# A minibinder against a TlpA family protein disulfide reductase

The target was a TlpA family protein disulfide reductase from Saccharicrinis aurantiacus.

Target sequence: MKICFSIIFTVFFCVSMESQTIRDFSATSLDNNTVTFSSLKGEGLTVLDFWASWCKPCLKSMPYIEGIYTKYKDQGVSVVGVNTDGPRSQSKVKPIIKSLNIHYPIILDMNNNLMNDLNVLSLPTLLIVDKNNKVIYRHEGFVKGDEKRIEEELEKYL

Starting binder sequence: GLTIRERFNLLQRLYEIALAKYGGDEEAMFEEFKRLAEAAVGEELGMSPKDFDDYAYHMFSLFKNIDKRANQ

Predicted structure:
Amino acid sequence: MKICFSIIFTVFFCVSMESQTIRDFSATSLDNNTVTFSSLKGEGLTVLDFWASWCKPCLKSMPYIEGIYTKYKDQGVSVVGVNTDGPRSQSKVKPIIKSLNIHYPIILDMNNNLMNDLNVLSLPTLLIVDKNNKVIYRHEGFVKGDEKRIEEELEKYL
Amino acid sequence: GLTIRERFNLLQRLYEIALAKYGGDEEAMFEEFKRLAEAAVGEELGMSPKDFDDYAYHMFSLFKNIDKRANQ
Repeated sequence: MKICFSIIFTVFFCVSMESQTIRDFSATSLDNNTVTFSSLKGEGLTVLDFWASWCKPCLKSMPYIEGIYTKYKDQGVSVVGVNTDGPRSQSKVKPIIKSLNIHYPIILDMNNNLMNDLNVLSLPTLLIVDKNNKVIYRHEGFVKGDEKRIEEELEKYL
Repeated sequence: GLTIRERFNLLQRLYEIALAKYGGDEEAMFEEFKRLAEAAVGEELGMSPKDFDDYAYHMFSLFKNIDKRANQ
């Protein structure tokens, strides 16, 4: 009886850890507008790129994420940068976006609620989200060459 | 080196140590957390002192948010 209860409890616990569905949320854009995730998401796929101004690998990856934005924006893919800088470093964000020539929308997560809610444990982290708001791919970290893997994952679901 | 999950868990424990020692004094809490974090992962991360300060503050703020929401 104790063994059967333990097995049943473990199975239910494992099932409850399935992939995450993103509830709609409001955020402030870098341009100081209130936006919702539903207003930013793509017809098919949405890429969320979590970054901060102090994160050197993030800054290295962002030109490649811009390349993905340019390549896929007419194929139902949206790209959204999620900046996680707090108040101390927030002033660095606009200059970095300008210097990197980034054109995809940036939203602010200054209190880290979105980072926490989506279980983002490190930066950079890139999520691919489907049309039903389900997180279907999570890429943690960045090294040169990872952009090819990210594009391959997008191509699977186009 | 540590996996991403292992480093996250370690830093969270260091946050809890700082909280236990200096709870009620956020500035002292942060300075203790940063000191412990630098000793534990500073060499592996290889950040400049300024970048590490921003990183430590970011992780401190994240754990503070997690702790606050867990108590709601």

All structures and effects on binding described here were computed from models of the complex, and none was measured.

## The middle and end of binder helix 3

In the presence of p.His58Tyr, predicted binding appeared diminished relative to the starting design. His58, on the binder's third helix, had rested against target Trp54 and Met115. The tyrosine mutant could not be placed reliably, perhaps because this site had too little room for a larger ring.

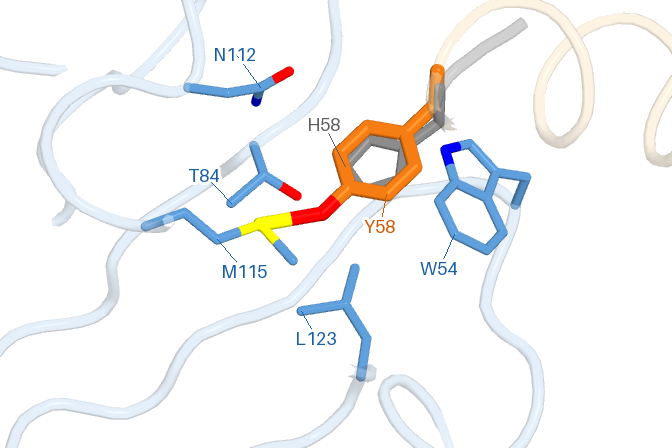
Close-up of p.His58Tyr near target Trp54 and Met115, with the old side chain gray, the new one orange and target residues blue. These views use one predicted model apiece and draw its polar contacts as dashes; only those that persist from model to model count as bonds in the text.

The way I read the prediction, p.Leu62Arg was a large gain for binding. Leucine had touched only target Asn116. Arginine kept that contact, reached Met115, and hydrogen-bonded to Asn116 and the Val120 backbone, suggesting that a long hydrogen-bond donor suited this partly polar patch. Binder Asn65 lost its own bond to Asn116, but binder Ile66 now met that residue and binder Arg69 bonded to target Asn113. This mutant became the current lead.

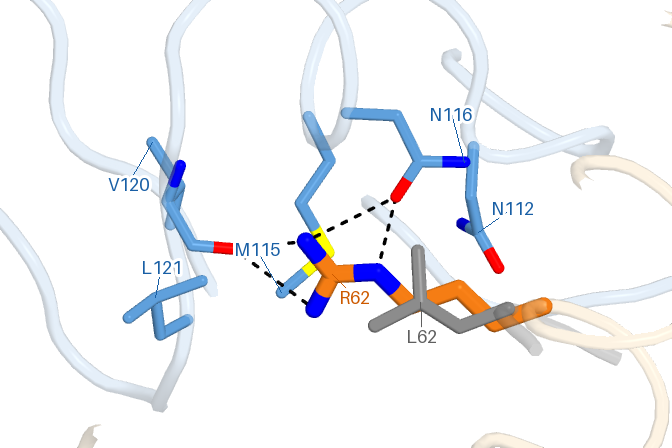
p.Leu62Arg with target Met115, Asn116 and Val120.

For p.Phe30Met/p.Asp53Glu/p.Ile66Val/p.Arg69Asn, the computed consequence was a loss in binding. Binder Asp53 and Arg69 had formed salt bridges with target Arg88 and Asp117, respectively, and neither replacement did so. Val66 only grazed target Asn116, and Met30, on helix 2, gave up a marginal contact with Arg88. The lost charge pairs were plausible causes, though no substitution was isolated.

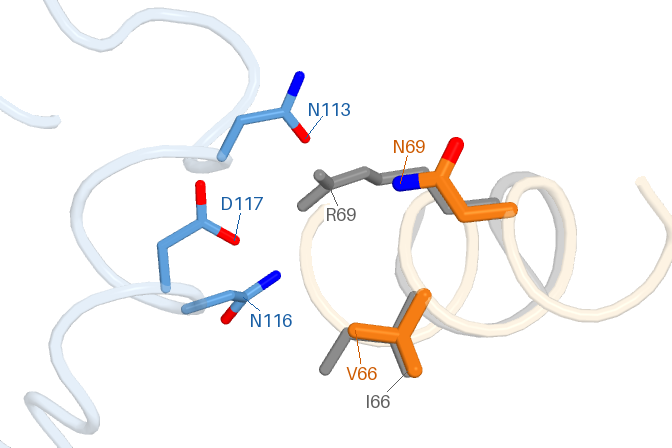
p.Ile66Val/p.Arg69Asn with target Asn113, Asn116 and Asp117.

p.His58Phe was predicted to be unfavorable for binding. Phenylalanine kept histidine's contacts with target Trp54 and Met115 and added Thr84 and Leu123, so touching more of the target was not enough. Taken with the tyrosine result, this suggested a preference for histidine's smaller, polar ring.

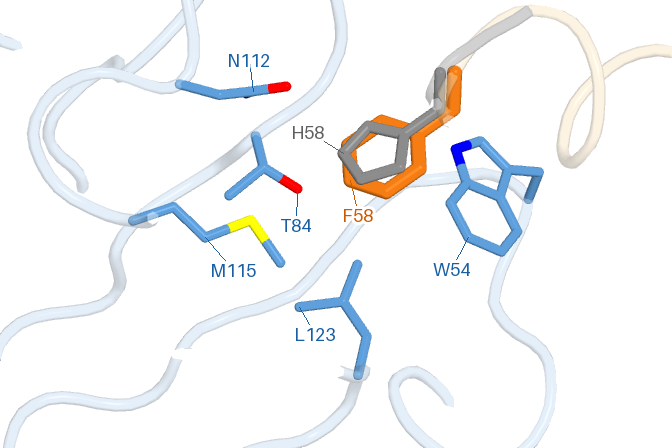
p.His58Phe with target Trp54, Thr84, Met115 and Leu123.

Introduced into the current lead, p.Tyr57Arg/p.Arg62Val/p.Asn65Leu/p.Ile66Thr was a major setback for predicted binding, and no dependable complex emerged. Valine and leucine could not supply the side-chain hydrogen bonds that binder Arg62 and Asn65 had made around target Asn111 to Val120. Arg57 put a positive charge where tyrosine had lain against target Arg88, and Thr66 shortened the side chain facing Asn116. Any of these might have contributed.

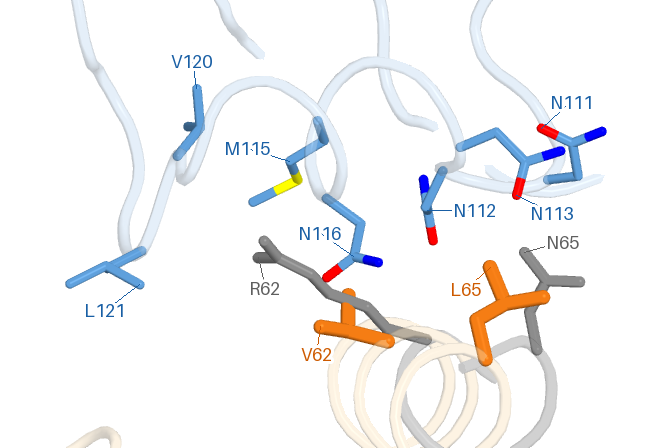
p.Arg62Val/p.Asn65Leu with target Asn111, Asn113, Asn116 and Val120.

## Along helix 3, from target Lys56 to Asn116

With p.Asp51Leu/p.Asp54Leu/p.His58Tyr/p.Arg62Phe, modelled binding appeared greatly diminished, and the binder's position was again uncertain. The leucines removed the acids that had paired with target Lys56, Arg88 and Lys92. Phe62 could not replace arginine's hydrogen bonds, and Tyr58 had already fared poorly alone. Hydrophobic groups seemed poor partners for this charged and polar surface.

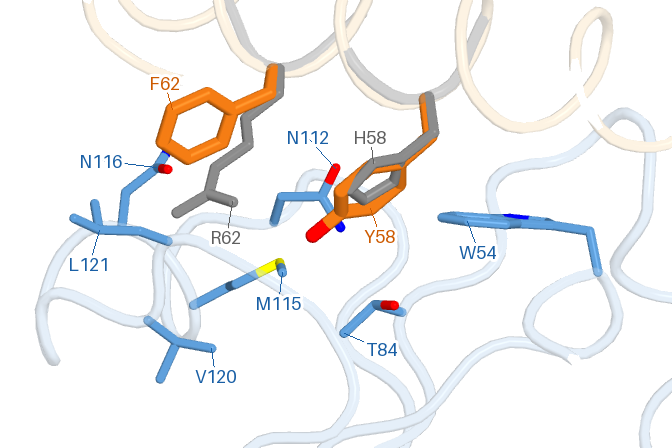
p.His58Tyr/p.Arg62Phe, laid onto the earlier design's pose, with target Trp54, Met115 and Asn116.

As I saw it, p.Tyr57Lys was a large predicted loss for binding. Tyrosine had lain against target Arg88, whereas lysine found no lasting contact. The salt bridges from binder Asp53 and Asp54 to Arg88 also disappeared. An aromatic ring can stack with arginine, and I inferred that it had helped position Arg88, which lysine would tend to repel.

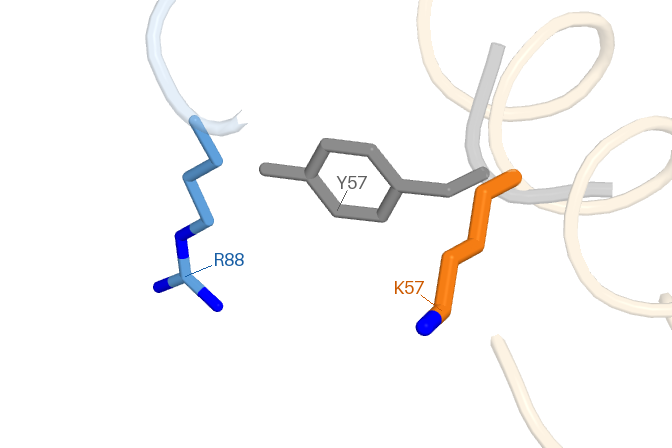
p.Tyr57Lys with target Arg88.

The expected consequence of p.Arg62Ile for complex formation was a large loss. Isoleucine touched target Asn112 and Met115 but could not hydrogen-bond to Asn116 or the Val120 backbone. New packing by binder Met47 and His58 did not compensate, pointing to the value of arginine's polar tip.

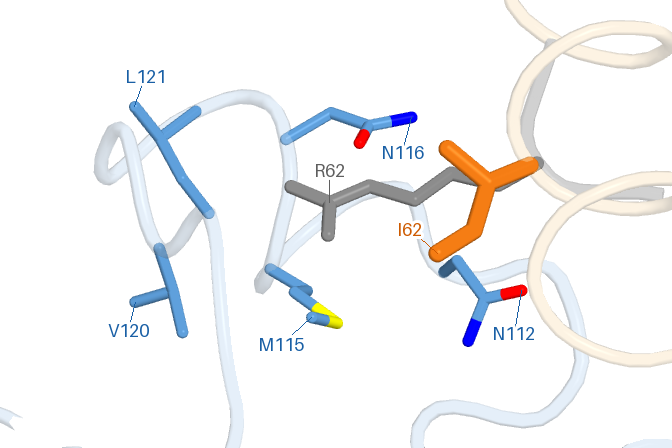
p.Arg62Ile with target Asn112, Met115, Asn116 and Val120.

p.Arg5Val/p.Asp51Leu/p.Asp54Trp/p.Arg62Gln was strongly unfavorable for computed binding, and the model settled on no trustworthy arrangement. The binder lost acids facing target Lys56, Arg88 and Lys92, along with the long helix 1 side chain that had met Leu121. Gln62 remained polar but lacked arginine's reach. The individual effects could not be separated.

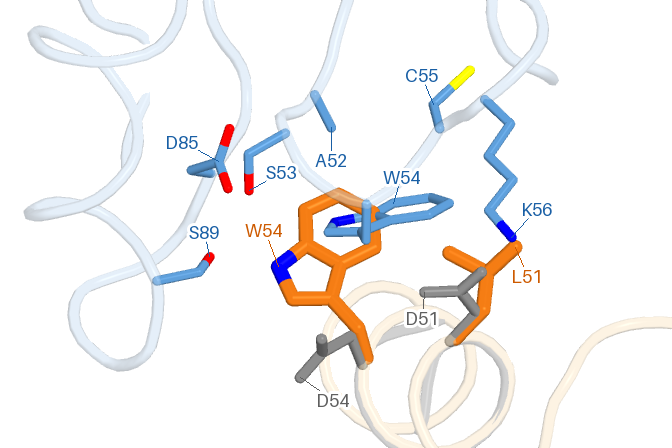
p.Asp51Leu/p.Asp54Trp, laid onto the earlier design's pose, with target Trp54 and Lys56.

## Around the target's Trp54 and Arg88 loops

Added to the binder, p.Ser61Tyr was a predicted improvement for binding. Serine, on helix 3, had made no consistent contact, while tyrosine reached target Gly86 and Pro87. Glycine and proline offer good surfaces for an aromatic ring, which probably explained the benefit despite lost links from binder Asp54 to target Lys92 and binder Asn65 to target Asn113. This mutant became the current lead.

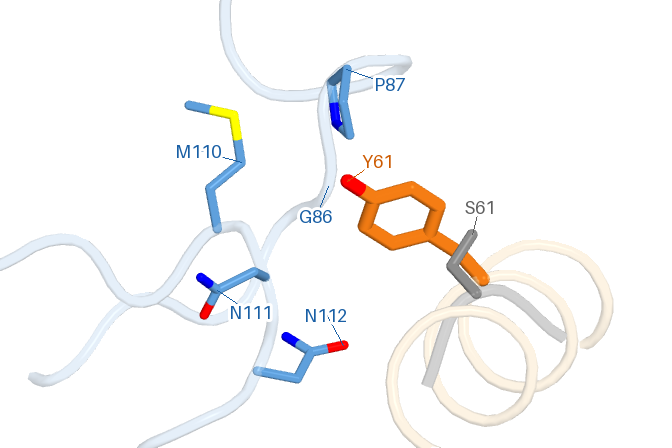
p.Ser61Tyr with target Gly86 and Pro87.

In the presence of p.Arg5Gln/p.Phe30Met/p.Asp51Glu/p.Asp54Thr, predicted binding appeared weaker. Gln5 still met target Leu121 and Glu51 still paired with Lys56, while Met30 lost a faint contact with Arg88. Thr54 stayed against target Trp54 but could not bridge to Arg88, and binder Asp53 lost its bridge too. Weaker engagement of Arg88 was a likely, though unproven, cause.

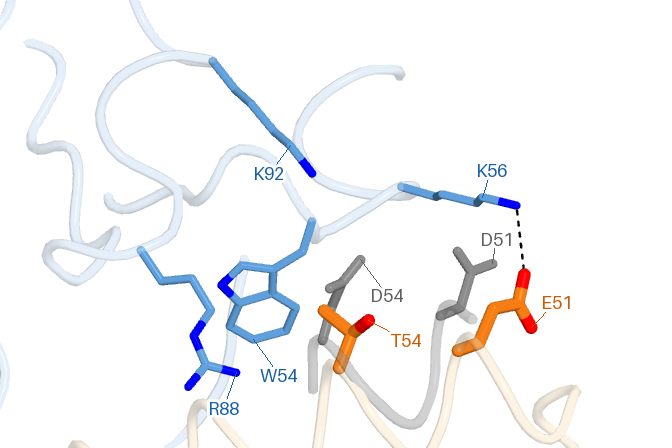
p.Asp51Glu/p.Asp54Thr with target Trp54, Lys56 and Arg88.

To my eye, p.Arg5Met/p.Asp53Glu/p.Asp54Gln/p.Arg69Pro was a large loss for modelled binding. Met5 and Gln54 kept their packing on target Leu121 and Trp54, respectively, but neither Glu53 nor Gln54 paired with Arg88. Pro69 abandoned target Asn113 and Asp117 and may also have disturbed the end of helix 3.

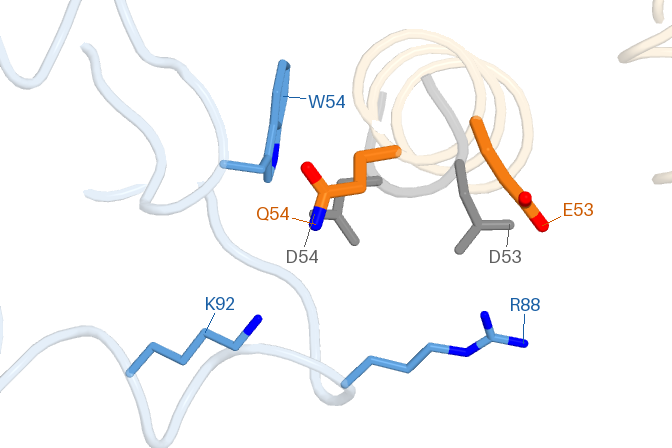
p.Asp53Glu/p.Asp54Gln with target Trp54, Arg88 and Lys92.

For p.Tyr55Phe, the prediction showed essentially no difference in binding. Either ring sat against target Trp54, so the hydroxyl seemed dispensable. The current lead was retained.

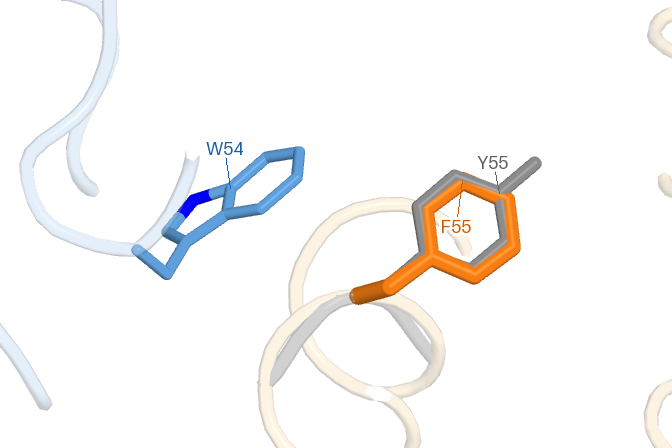
p.Tyr55Phe with target Trp54.

p.Gly42Tyr/p.Asp54Glu/p.Tyr55Phe/p.Met59Gln was predicted to be favorable for binding. Glu54 kept aspartate's contacts with target Trp54 and Arg88 and also reached Lys92, while binder His58 gained packing and hydrogen bonds with target Thr84. Phe55 stayed against Trp54, and binder positions 42 (helix 2) and 59 (helix 3) made no persistent contact before or after. The longer acid was an attractive explanation but was not tested alone. All four substitutions were carried into the current lead.

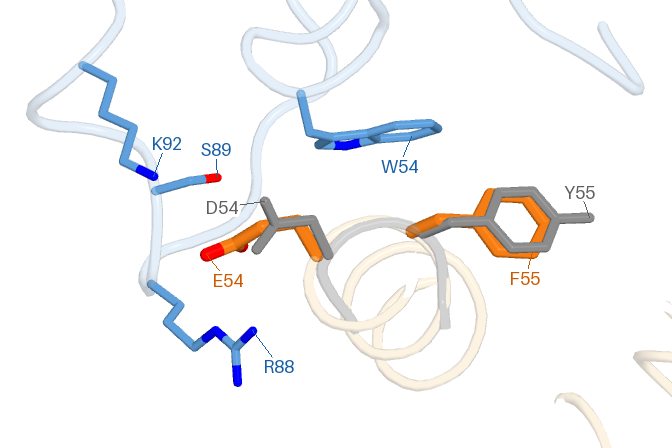
p.Asp54Glu/p.Tyr55Phe with target Trp54, Arg88 and Lys92.

## Helix 1 and the latter part of helix 3

Introduced into this binder, p.Arg69Leu was a setback for predicted binding. Arginine had lain against target Asn113 and formed a salt bridge with Asp117. Leucine only brushed Asn113 and offered no charge, which probably accounted for the decline.

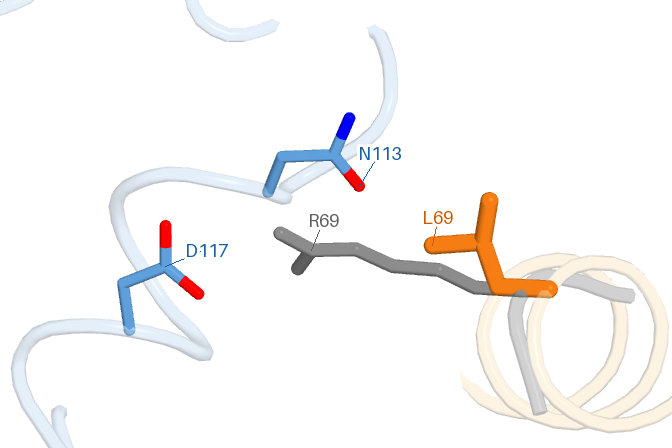
p.Arg69Leu with target Asn113 and Asp117.

With p.Ile4Tyr/p.Phe8Trp/p.Glu54Lys/p.Arg69Lys, computed binding appeared sharply diminished. On helix 1, Tyr4 traded target Leu121 for Ser122 while keeping Glu140, and Trp8 stayed on Leu121. Lys69 retained the Asp117 bridge but left Asn113. Lys54 replaced salt bridges with a positive charge near target Lys92, and binder Asp53 let go of Arg88. The charge reversal was the main suspect, though it was not isolated.

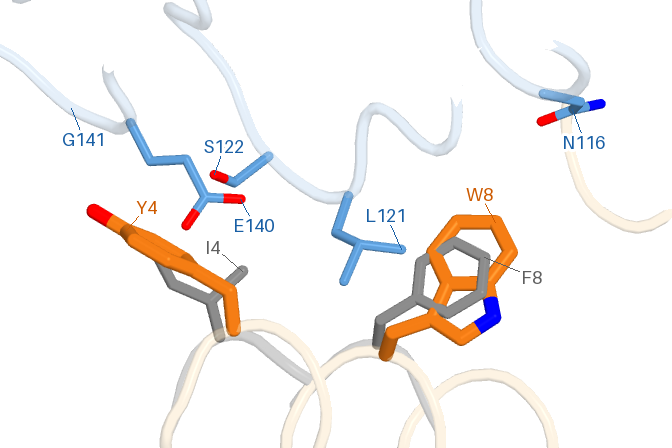
p.Ile4Tyr/p.Phe8Trp with target Leu121, Ser122 and Glu140.

By my reading, p.Arg69Ala was a predicted loss for binding. Alanine held on to neither target Asn113 nor Asp117. As with leucine, the result suggested that this position benefited from a long, positively charged side chain.

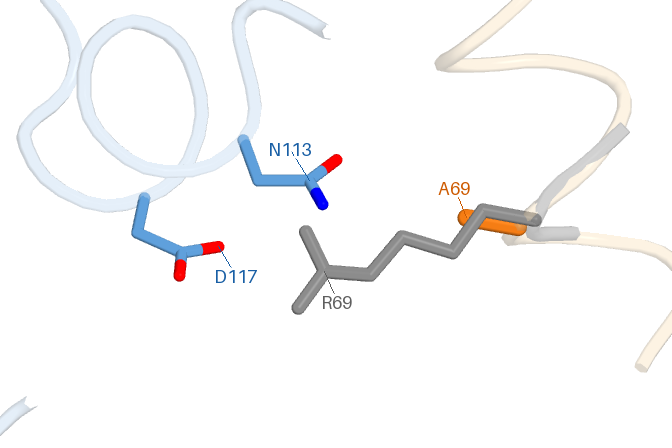
p.Arg69Ala with target Asn113 and Asp117.

The modelled consequence of p.Arg7Thr was a large loss in binding. Arg7, on helix 1, had only skimmed target Ser122, and threonine made no regular contact. Binder Asp53 also lost a backbone hydrogen bond with target Arg88. These small changes did not explain the size of the effect.

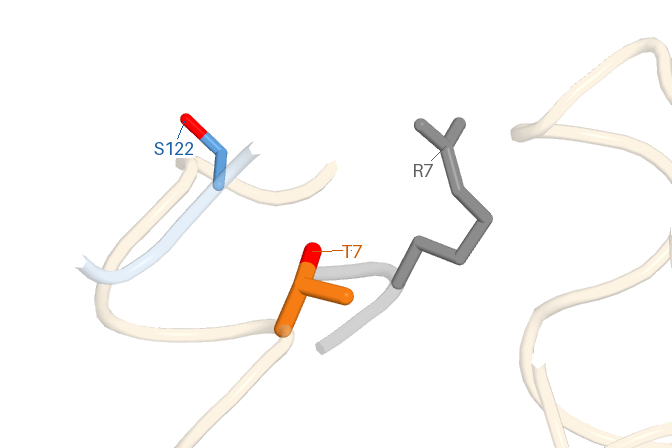
p.Arg7Thr with target Ser122.

p.Arg62Lys was strongly unfavorable for predicted binding. Lysine preserved the charge but touched only target Asn112, losing Met115 and the hydrogen bonds to Asn116 and the Val120 backbone. Charge alone therefore seemed insufficient, and arginine's broad, hydrogen-bonding guanidinium group was the likely difference.

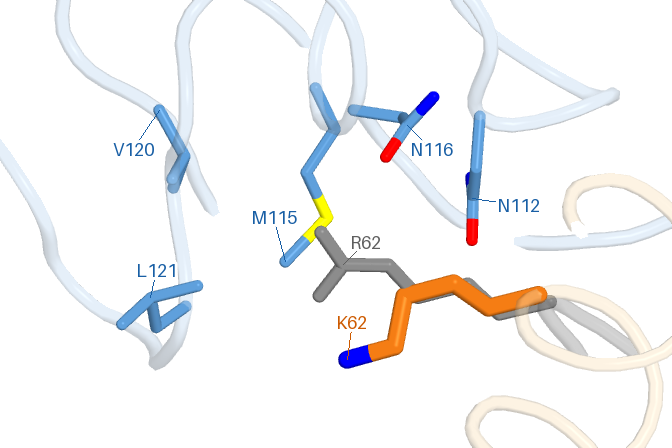
p.Arg62Lys with target Asn112, Met115, Asn116 and Val120.

## The resulting interface

The best design carried p.Gly42Tyr/p.Asp54Glu/p.Tyr55Phe/p.Met59Gln/p.Ser61Tyr/p.Leu62Arg. It was predicted to bind far better than the starting design, with a confidently modelled interface.

Final binder sequence: GLTIRERFNLLQRLYEIALAKYGGDEEAMFEEFKRLAEAAVYEELGMSPKDFDEFAYHQFYRFKNIDKRANQ

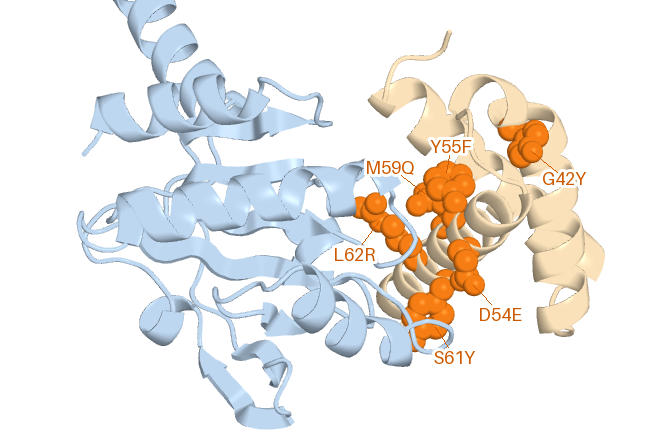
The whole final complex, with the target pale blue, the binder pale orange and side chains that differ from the start as orange spheres.

The predictions favored an interface carried mainly by binder helix 3. They most clearly preferred arginine at position 62, hydrogen-bonding to target Asn116 and the Val120 backbone. They also favored Tyr57 against target Arg88, Tyr61 over Gly86 and Pro87, His58 beside Trp54 and Thr84, and Arg69 opposite Asp117. Either tyrosine or phenylalanine served at position 55.

Evidence from combined substitutions supported binder Asp53 and an acid at 54 facing target Arg88 and Lys92, and an acid at 51 facing Lys56. Binder Asn65 and Ile66 met the target's asparagine-rich stretch, and Ile4, Arg5 and Phe8 covered target Leu121, but none of these was varied alone. Binder Arg7 was worth keeping, for reasons that remained unclear.

The predictions argued against positive charges near target Arg88 and Lys92, larger rings at binder position 58, uncharged side chains at 69, and replacing Arg62, even with lysine.